Client: My target is a DUF2383 domain-containing protein from Oscillospiraceae: MNDKEEKDTVKLLRQCDAGIKMGIGAINDVIPKAGDADLEDILKKSVKEHEKLRSEAEQLLNSWGRVGKNPSAMAKAMSTVKTDLTLMNGTEQDAAELVSKGCSMGIDKLRQSMDKYAAADGGSRKLTRDLISAEQRLMTDLKKYL

My starting design is a 70-residue minibinder: SEEERDRLAVEAYKTIFEEHYEEKGKPKQLNEQRDRLQAGELKTFDDLDAFQQELFDVLDEIEDAAEDAQ

Modelled complex:
């Protein structure tokens, strides 16, 4: 077994786990302010997709005898401020733009993480690509509001 | 107004950052980010988005180093 493979696998999975938790929290912050039933359904569907991916990440981490990673408290606080100020008098378009920008930033981070943790195993890399796909699907679903 | 929203966001980010910075014992690894906030260079949501991405990268590096030291 390659020590670098294990280290990179665990670090990639922990980045995915923290990112998914951050995404779920951010989307849940928007849902009560969505204002449109179709938008709300899009967001709730995405939360369910993220929850399945989080379960998969935790299962993979458990198979390595490791625990997941939470997003930083500072990151969560800053995200909540941005959401509250954006949507205080915001529109459906503002909500969709906020979430879509978050997806774009998340995809960039995930690709960066895959490059950084290049020795990560196939399972962790597949999970990361599945998460990127979920973010891309959410961005596509939001386009009609943009 | 959009200007008022941006100003409030910048002030909130400063408050959140300073509380974290003080709580963690003024870590040297965050001094560059602190200097940028203190200098008043960040004025808009777009500025804050870029700053936030850089800050999260630094926080990840700090955590990675701590994990490697174990």
């Amino acid at each position: 077994m390659n020590d670098k493979e294990e280290k990179d696998t665990v670090k990639l999975l922990r980045q995915c786990d923290a990112g998914i938790k951050m995404g779920i929290g951010a989307i849940n912050d928007v849902i009560p302010k969505a204002g449109d039933a179709d938008l709300e359904d899009i967001l709730k569907k995405s939360v369910k997709e993220h929850e399945k991916l989080r379960s998969e990440a935790e299962q993979l981490l458990n198979s390595w005898g490791r625990v997941g990673k939470n997003p930083s408290a500072m990151a969560k606080a800053m995200s909540t401020v941005k959401t509250d100020l954006t949507l205080m008098n915001g529109t459906e378009q503002d909500a969709a733009e906020l979430v879509s920008k978050g997806c774009s930033m998340g995809i960039d981070k995930l690709r960066q993480s895959m490059d950084k943790y290049a020795a990560a195993d196939g399972g962790s890399r597949k999970l990361t690509r599945d998460l990127i796909s979920a973010e891309q699907r959410l961005m596509t679903d939001l386009k009609k509001y943009l | 107004s959009e200007e008022e929203r941006d100003r409030l966001a910048v002030e909130a980010y400063k408050t959140i950052f300073e509380e974290h910075y003080e709580e963690k014992g003024k870590p040297k690894q965050l001094n560059e980010q602190r200097d940028r906030l203190q200098a008043g260079e960040l004025k808009t949501f777009d500025d804050l988005d870029a700053f936030q991405q850089e800050l999260f990268d630094v926080l990840d590096e700090i955590e990675d180093a701590a994990e490697d030291a174990q």

How does it sit?

Consultant: Its first helix lies against the target's Met74, Ala77, Met78, Val81 and Leu85. Its third helix shares that greasy patch, reaches the target's Met105, and pairs acidic side chains with target lysines and Arg14. All structures and binding effects here are model predictions, so experiments might show something different.

Client: The first step swaps the binder's tyrosine 13 to tryptophan, glutamines 52 and 53 to phenylalanine, and aspartate 57 to asparagine. On the target, Tyr13 touches Met78, Gln52 grazes it, Gln53 meets Met105 and Asp57 pairs with Lys109. How does binding compare?

Consultant: It is predicted to be better, so this becomes the parent, the design that further swaps build on. Trp13 hydrogen-bonds to the target's Met78 backbone, Phe52 covers Met22, Ala75 and Met78, Phe53 spans Met105, Asp108, Lys109 and Gln112, and Asn57 hydrogen-bonds to Lys109. The rings probably bury more surface, though no swap earns the credit alone.

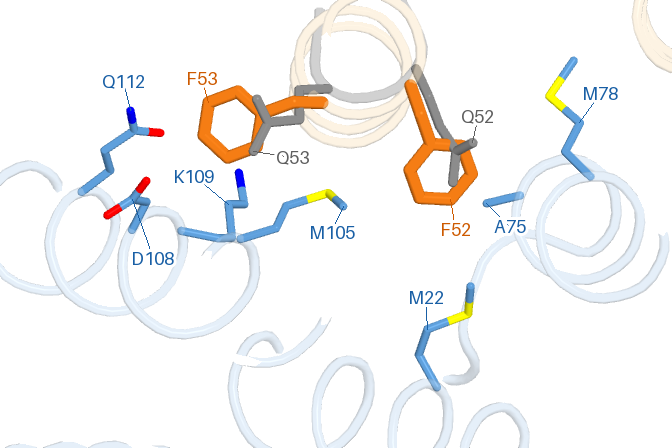
Glutamines 52 and 53 to phenylalanine near target Met22, Met78 and Met105, with old side chains gray, new ones orange and target residues blue. Each close-up shows one of several predicted models, with close polar atoms joined by dashes; only those that persist from model to model count as bonds in the text.

Client: Would phenylalanine 53 to tyrosine, glutamate 61 to phenylalanine and aspartate 68 to proline hold more firmly? Phe53 covers the target's Met105 patch; the acids pair with Lys116 and Lys11.

Consultant: No, less firmly, by prediction. Tyr53 keeps only the target's Asp108, and both salt bridges go. Proline may also disturb the helix.

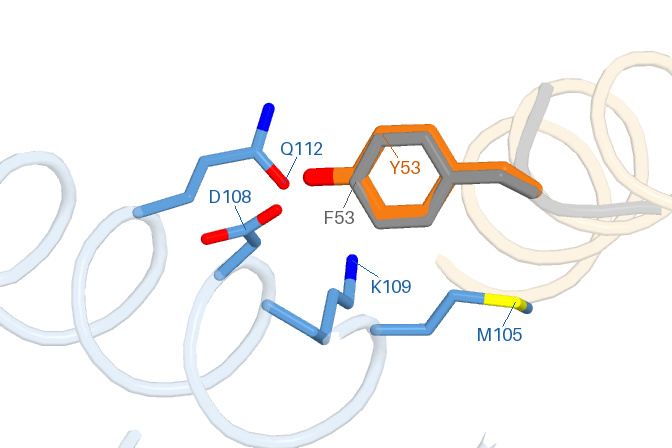
Phenylalanine 53 to tyrosine, near target Met105 and Asp108.

Client: Do alanine 9 to glutamine, isoleucine 16 and leucine 48 to methionine, and aspartate 64 to glutamate weaken or strengthen the grip? On the target, Ala9 grazes Leu85, Ile16 touches Met74, Ala77 and Met78, Leu48 grazes Lys82, and Asp64 engages Lys11, Lys116 and Tyr117.

Consultant: They weaken the predicted grip. Gln9 gains packing and Glu64 keeps its partners, but Met16 trades the target's Met74 for Val81 and Met48 makes no lasting contact. The cause is unclear.

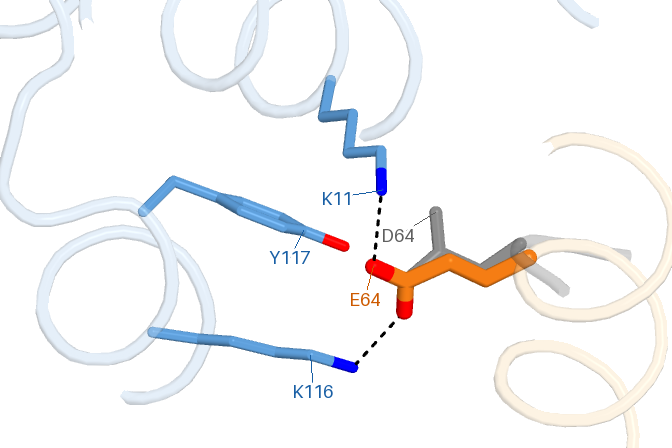
Aspartate 64 to glutamate, near target Lys11, Lys116 and Tyr117.

Client: How does binding compare after arginine 5 to tyrosine, aspartate 49 to asparagine, leucine 59 to methionine and glutamate 61 to aspartate? On the target, Arg5 touches Leu85, Asp49 pairs with Lys82 and Lys101, Leu59 meets Met74, and Glu61 pairs with Lys116.

Consultant: It is computed to be far worse. Tyr5 moves to the target's Met88 and Asn89, while Met59 and Asp61 keep their partners. Asn49 hydrogen-bonds to Lys82 but forms neither salt bridge, a plausible cost.

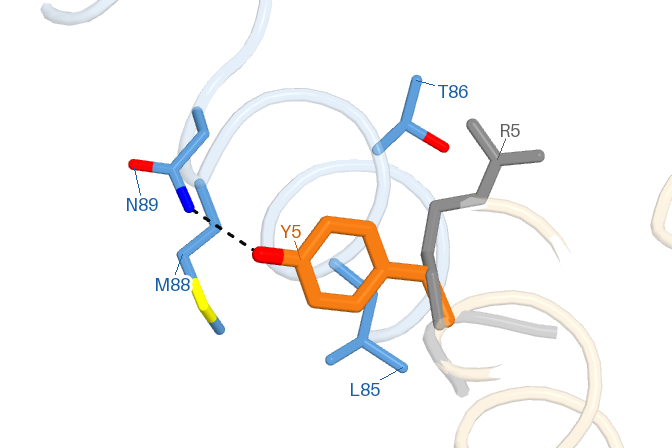
Arginine 5 to tyrosine, near target Leu85, Met88 and Asn89.

Client: Would leucine 55 to tyrosine, phenylalanine 56 to tryptophan and aspartate 60 to tyrosine hold tighter? On the target, Leu55 touches Met74 and Met78, Phe56 touches Ala75 and Lys109, and Asp60 engages Gln15, Lys69 and Lys109.

Consultant: No, the modelled hold is much looser. Trp56 adds the target's Met22, but Tyr55 loses Met78 and Tyr60 merely rests on Gln15. Extra bulk apparently cannot replace the lost fit and charge.

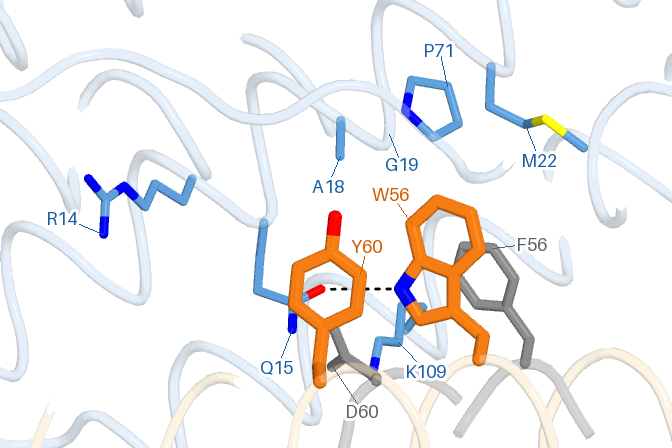
Aspartate 60 to tyrosine and phenylalanine 56 to tryptophan, near target Gln15, Met22 and Lys109.

Client: What happens to the grip with leucine 8 to proline, phenylalanine 17 to methionine, phenylalanine 53 to proline and leucine 55 to serine? Leu8 touches the target's Leu85, Phe53 its Met105 patch, and the others its Met74 and Met78.

Consultant: It is predicted to weaken greatly, with no reliable placement of the binder. Prolines probably disrupt both contacting helices, and serine removes greasy surface.

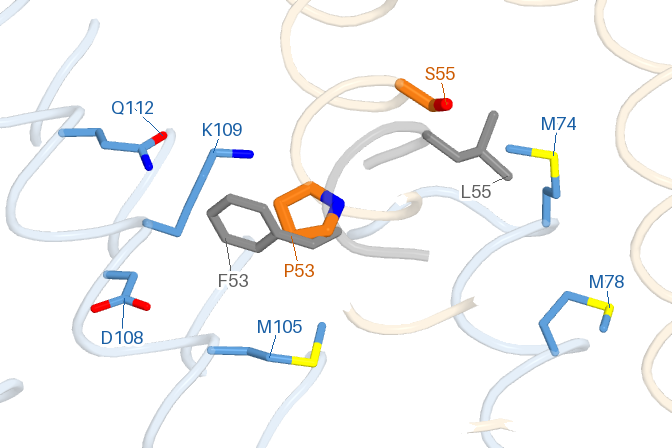
Phenylalanine 53 to proline and leucine 55 to serine, near target Met74, Met78 and Met105.

Client: How does the binder fare with tryptophan 13 to tyrosine, histidine 20 to phenylalanine, phenylalanine 45 to leucine and phenylalanine 53 to lysine? On the target, Trp13 touches Met78 and Lys82, His20 meets Met74, Phe45 meets Lys82 and Thr86, and Phe53 covers the Met105 patch.

Consultant: It is expected to bind worse. Tyr13 lacks the backbone hydrogen bond, Leu45 hardly reaches its partners, and Phe20 keeps the target's Met74. Lys53 pairs with Asp108, seemingly too little compensation.

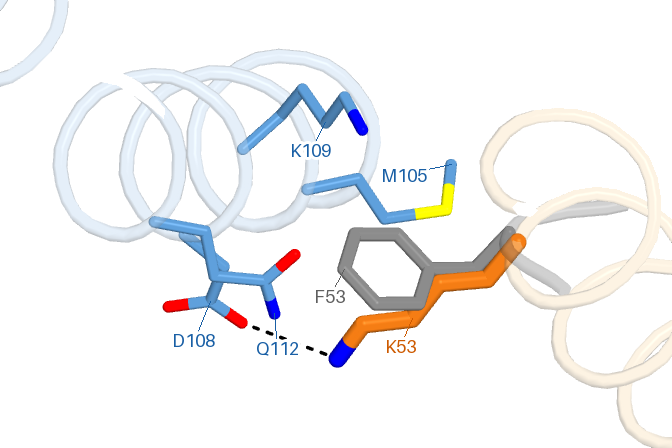
Phenylalanine 53 to lysine, near target Met105 and Asp108.

Client: Would alanines 9 and 12 to glutamate, leucine 48 to serine and phenylalanine 52 to isoleucine hold more firmly? The first three graze the target's Leu85, Val81 and Lys82 respectively; Phe52 covers Met22, Ala75 and Met78.

Consultant: No, far less firmly in the prediction. The first three gain contacts, but Ile52 only brushes the target's Lys82. Losing the ring and putting charge beside a greasy patch may both hurt.

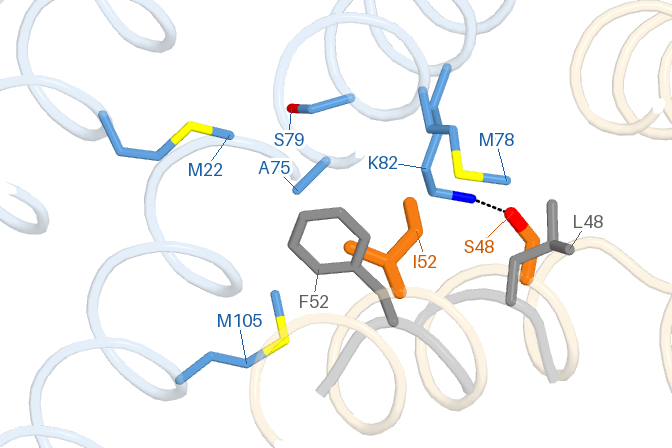
Phenylalanine 52 to isoleucine and leucine 48 to serine, near target Met22, Met78 and Lys82.

Client: Do aspartate 49 to asparagine, phenylalanine 52 to tyrosine and leucine 55 to tyrosine weaken or strengthen the grip? Asp49 pairs with the target's Lys82 and Lys101, while the others share its Met78.

Consultant: They sharply weaken the computed grip. The binder shifts, Tyr52 lands on the target's Met105, Gly106 and Lys109, and both the salt bridges and binder Trp13's hold on Met78 disappear. Perhaps the larger, more polar tyrosines fit the original site poorly.

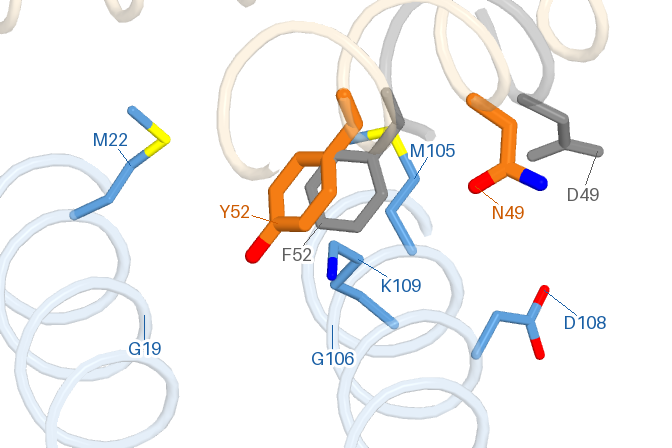
Phenylalanine 52 to tyrosine and aspartate 49 to asparagine near target Met105 and Lys109, with the old binder laid onto the new pose.

Client: How does binding compare after phenylalanine 53 to tryptophan, phenylalanine 56 to leucine and aspartate 60 to asparagine? All three touch the target's Lys109, with other partners including Met105, Ala75 and Lys69 respectively.

Consultant: It is predicted to be comparable, so the parent stays. Trp53 keeps most of its patch, Leu56 grazes the target's Ala75, and Asn60 retains Gln15 and Lys109 without salt bridges. These positions seem to allow some latitude.

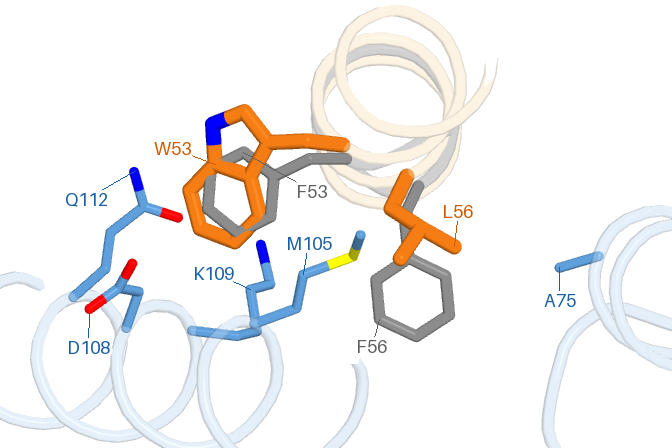
Phenylalanine 53 to tryptophan and phenylalanine 56 to leucine, near target Ala75 and Met105.

Client: Would alanine 12 to isoleucine, phenylalanine 17 to histidine, phenylalanine 45 to tryptophan and aspartate 60 to serine hold tighter? On the target, Ala12 grazes Val81, Phe17 touches Met74 and Met78, Phe45 meets Lys82 and Thr86, and Asp60 pairs with Lys69 and Lys109.

Consultant: No, the predicted hold is far weaker, and no dependable arrangement emerges. Crowding, or polarity against the methionines, is only a guess.

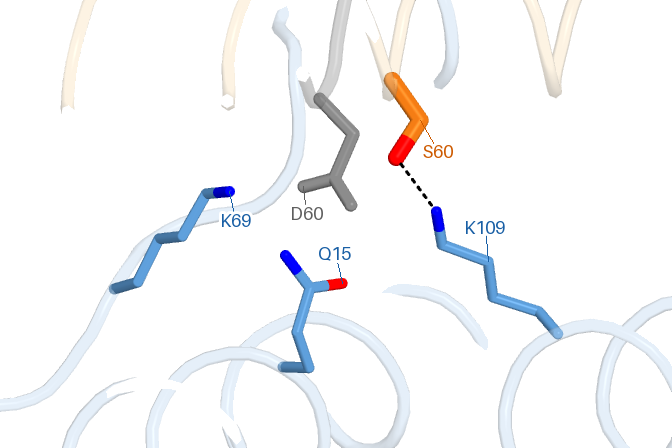
Aspartate 60 to serine, near target Gln15, Lys69 and Lys109.

Client: What do phenylalanine 17 to leucine, leucine 55 to glutamine and glutamate 61 to tyrosine do to the grip? The first two touch the target's Met74 and Met78; Glu61 pairs with Lys116.

Consultant: They weaken it greatly, as modelled. Leu17 and Gln55 each keep just one methionine, and Tyr61 has no stable partner. Thinner hydrophobic cover probably contributes.

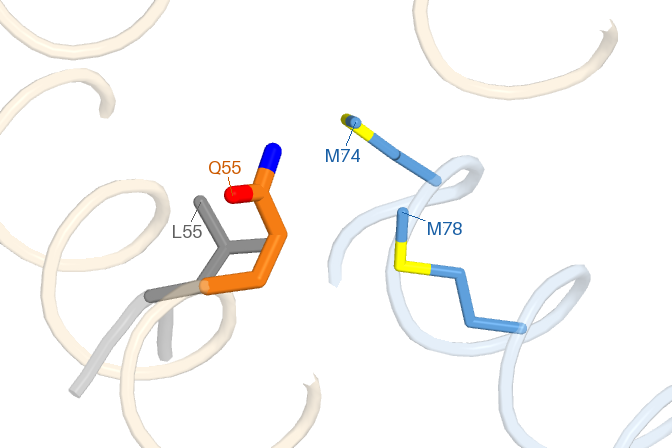
Leucine 55 to glutamine, near target Met74 and Met78.

Client: How does a step with leucine 48 to arginine, asparagine 57 to phenylalanine and glutamate 67 to aspartate compare? On the target, Leu48 grazes Lys82, Asn57 hydrogen-bonds to Lys109, and Glu67 pairs with Lys11 and Arg14.

Consultant: Predicted binding is far worse. Arg48 finds no steady partner, Phe57 rests against the target's Lys109, and the shorter Asp67 keeps only Arg14. Positive charge near target Lys82 may be unwelcome.

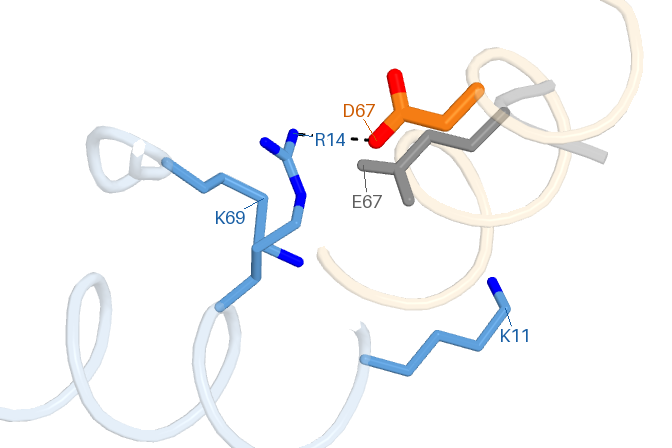
Glutamate 67 to aspartate, near target Lys11 and Arg14.

Client: Would arginine 5 to alanine, leucine 59 and glutamate 63 to tyrosine, and aspartate 64 to leucine hold more firmly? The first two touch the target's Leu85 and Met74; the acids pair with its Lys69, Lys11 and Lys116.

Consultant: No, far less firmly by prediction, with no trustworthy pose. Removing two acids that face lysines is a plausible cause.

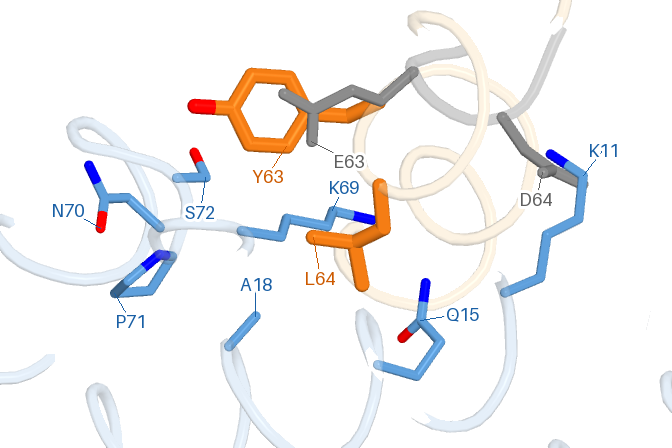
Aspartate 64 to leucine and glutamate 63 to tyrosine near target Lys11 and Lys69, with the variant laid onto the parent's pose.

Client: Do tryptophan 13 to tyrosine, asparagine 57 to glycine and aspartate 64 to glutamate weaken or strengthen the grip? The old residues hydrogen-bond to the target's Met78, Lys109 and Tyr117 respectively, and Asp64 also pairs with Lys11 and Lys116.

Consultant: They weaken the expected grip. Those three hydrogen bonds vanish, which may explain it, although Glu64 keeps both salt bridges. Glycine could also loosen the helix.

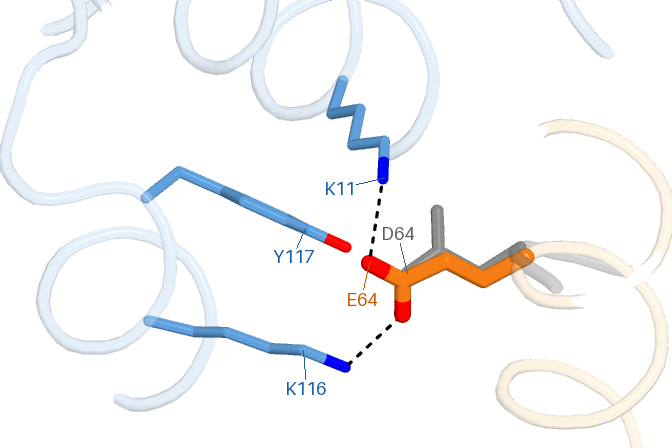
Aspartate 64 to glutamate, beside target Lys11, Lys116 and Tyr117.

Client: How does binding compare after tryptophan 13 to tyrosine, histidine 20 to phenylalanine, and phenylalanines 52 and 53 to glutamine? His20 touches the target's Met74; the others cover the surface around its Met78 and Met105.

Consultant: It is computed to be worse. Phe20 keeps the target's Met74, but the other three return to their sparse starting contacts, suggesting that the parent's rings matter as a group.

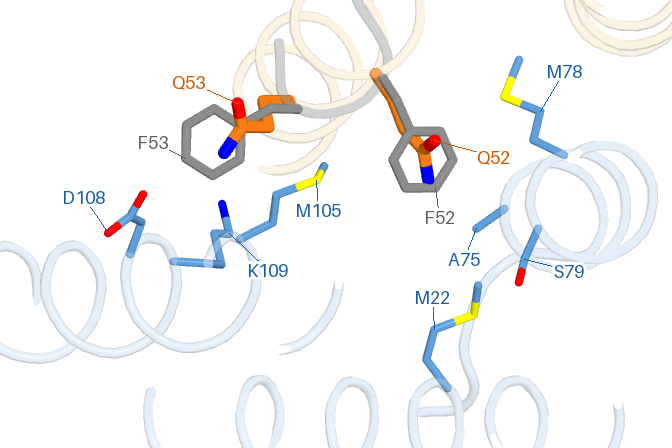
Phenylalanines 52 and 53 to glutamine, near target Met22, Met78 and Met105.

Client: Would glutamate 22 to lysine, phenylalanine 56 to methionine and aspartate 64 to glutamate hold tighter? The binder's Glu22 has no steady partner, Phe56 touches the target's Ala75 and Lys109, and Asp64 engages Lys11, Lys116 and Tyr117.

Consultant: Yes, the predicted hold is firmer, and this becomes the parent. Lys22 remains unengaged, Met56 keeps the target's Ala75, and Glu64 adds packing against Tyr117. The contacts don't clearly explain the gain, and Glu64 also appears in two losing steps.

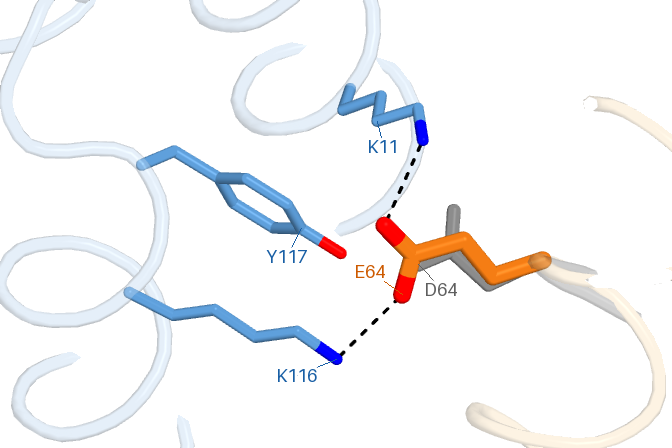
Aspartate 64 to glutamate, with target Lys11, Lys116 and Tyr117.

Client: What happens to this parent's grip with phenylalanine 45 to tyrosine, and aspartate 49 and phenylalanine 52 to isoleucine? The first two engage the target's Lys82; Phe52 now covers Met22, Ala75, Met78 and Met105.

Consultant: It weakens greatly in the prediction, leaving the pose uncertain. Losing a salt bridge and a central ring together could account for that.

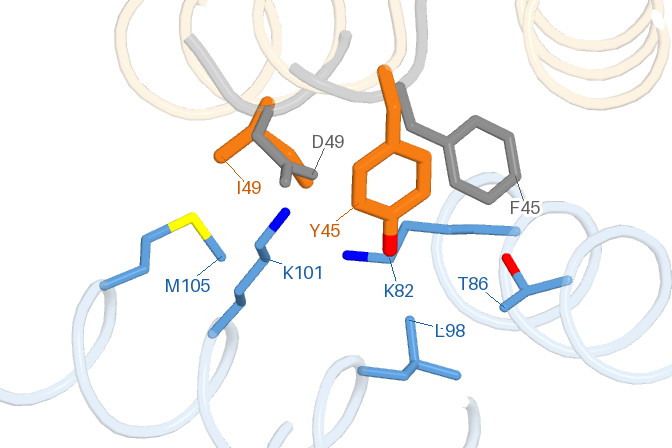
Phenylalanine 45 to tyrosine and aspartate 49 to isoleucine, near target Lys82 and Lys101.

Client: How does binding compare after arginine 5 to leucine, histidine 20 to isoleucine and glutamate 64 to tyrosine? On the target, Arg5 touches Leu85, His20 meets Met74, and Glu64 engages Lys11, Lys116 and Tyr117.

Consultant: It is predicted to be far worse. Leu5 only skims the target, Ile20 keeps its Met74, and Tyr64 meets its Gln15 and Tyr117 but forfeits both salt bridges, a likely cost.

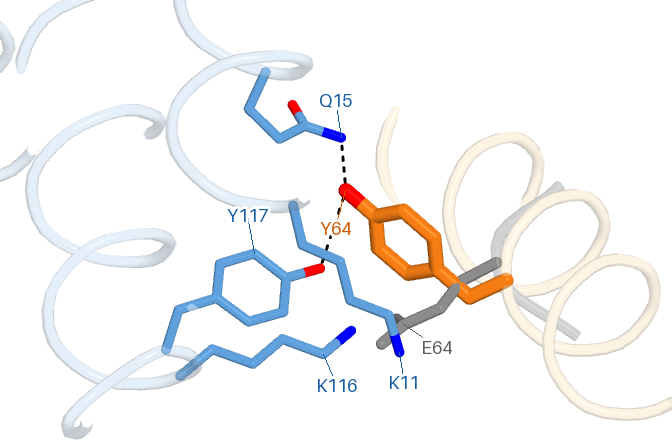
Glutamate 64 to tyrosine, near target Lys11, Gln15, Lys116 and Tyr117.

Client: Which design is best overall?

Consultant: The one carrying Trp13, Phe52, Phe53 and Asn57 from the first step, plus Lys22, Met56 and Glu64. It has a confidently modelled interface and is predicted to bind far better than the start: SEEERDRLAVEAWKTIFEEHYKEKGKPKQLNEQRDRLQAGELKTFDDLDAFFFELMNVLDEIEEAAEDAQ

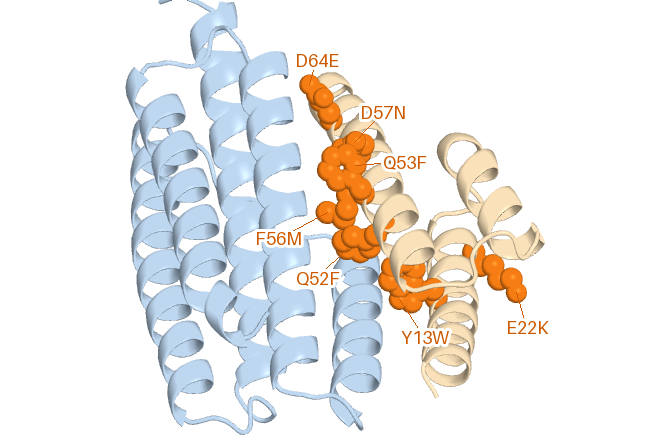
The final complex, with the target pale blue, the binder pale orange and changed side chains as orange spheres.

Client: What does this target want from a binder?

Consultant: The predictions favor hydrophobic cover for its methionines: on the binder, tryptophan at 13, phenylalanine at 52, and phenylalanine or perhaps tryptophan at 53, supported by Ile16, Phe17 and Leu55. Position 56 accepts several greasy side chains. Around that core, they favor binder acids at 49, 63, 64 and 67, facing the target's Lys82, Lys69, Lys11, Lys116 and Arg14.

They disfavor prolines in the contacting helices, polar replacements in the core, isoleucine at 52, and uncharged residues at 49 or 64. Since every step combines swaps, each of these preferences is an inference.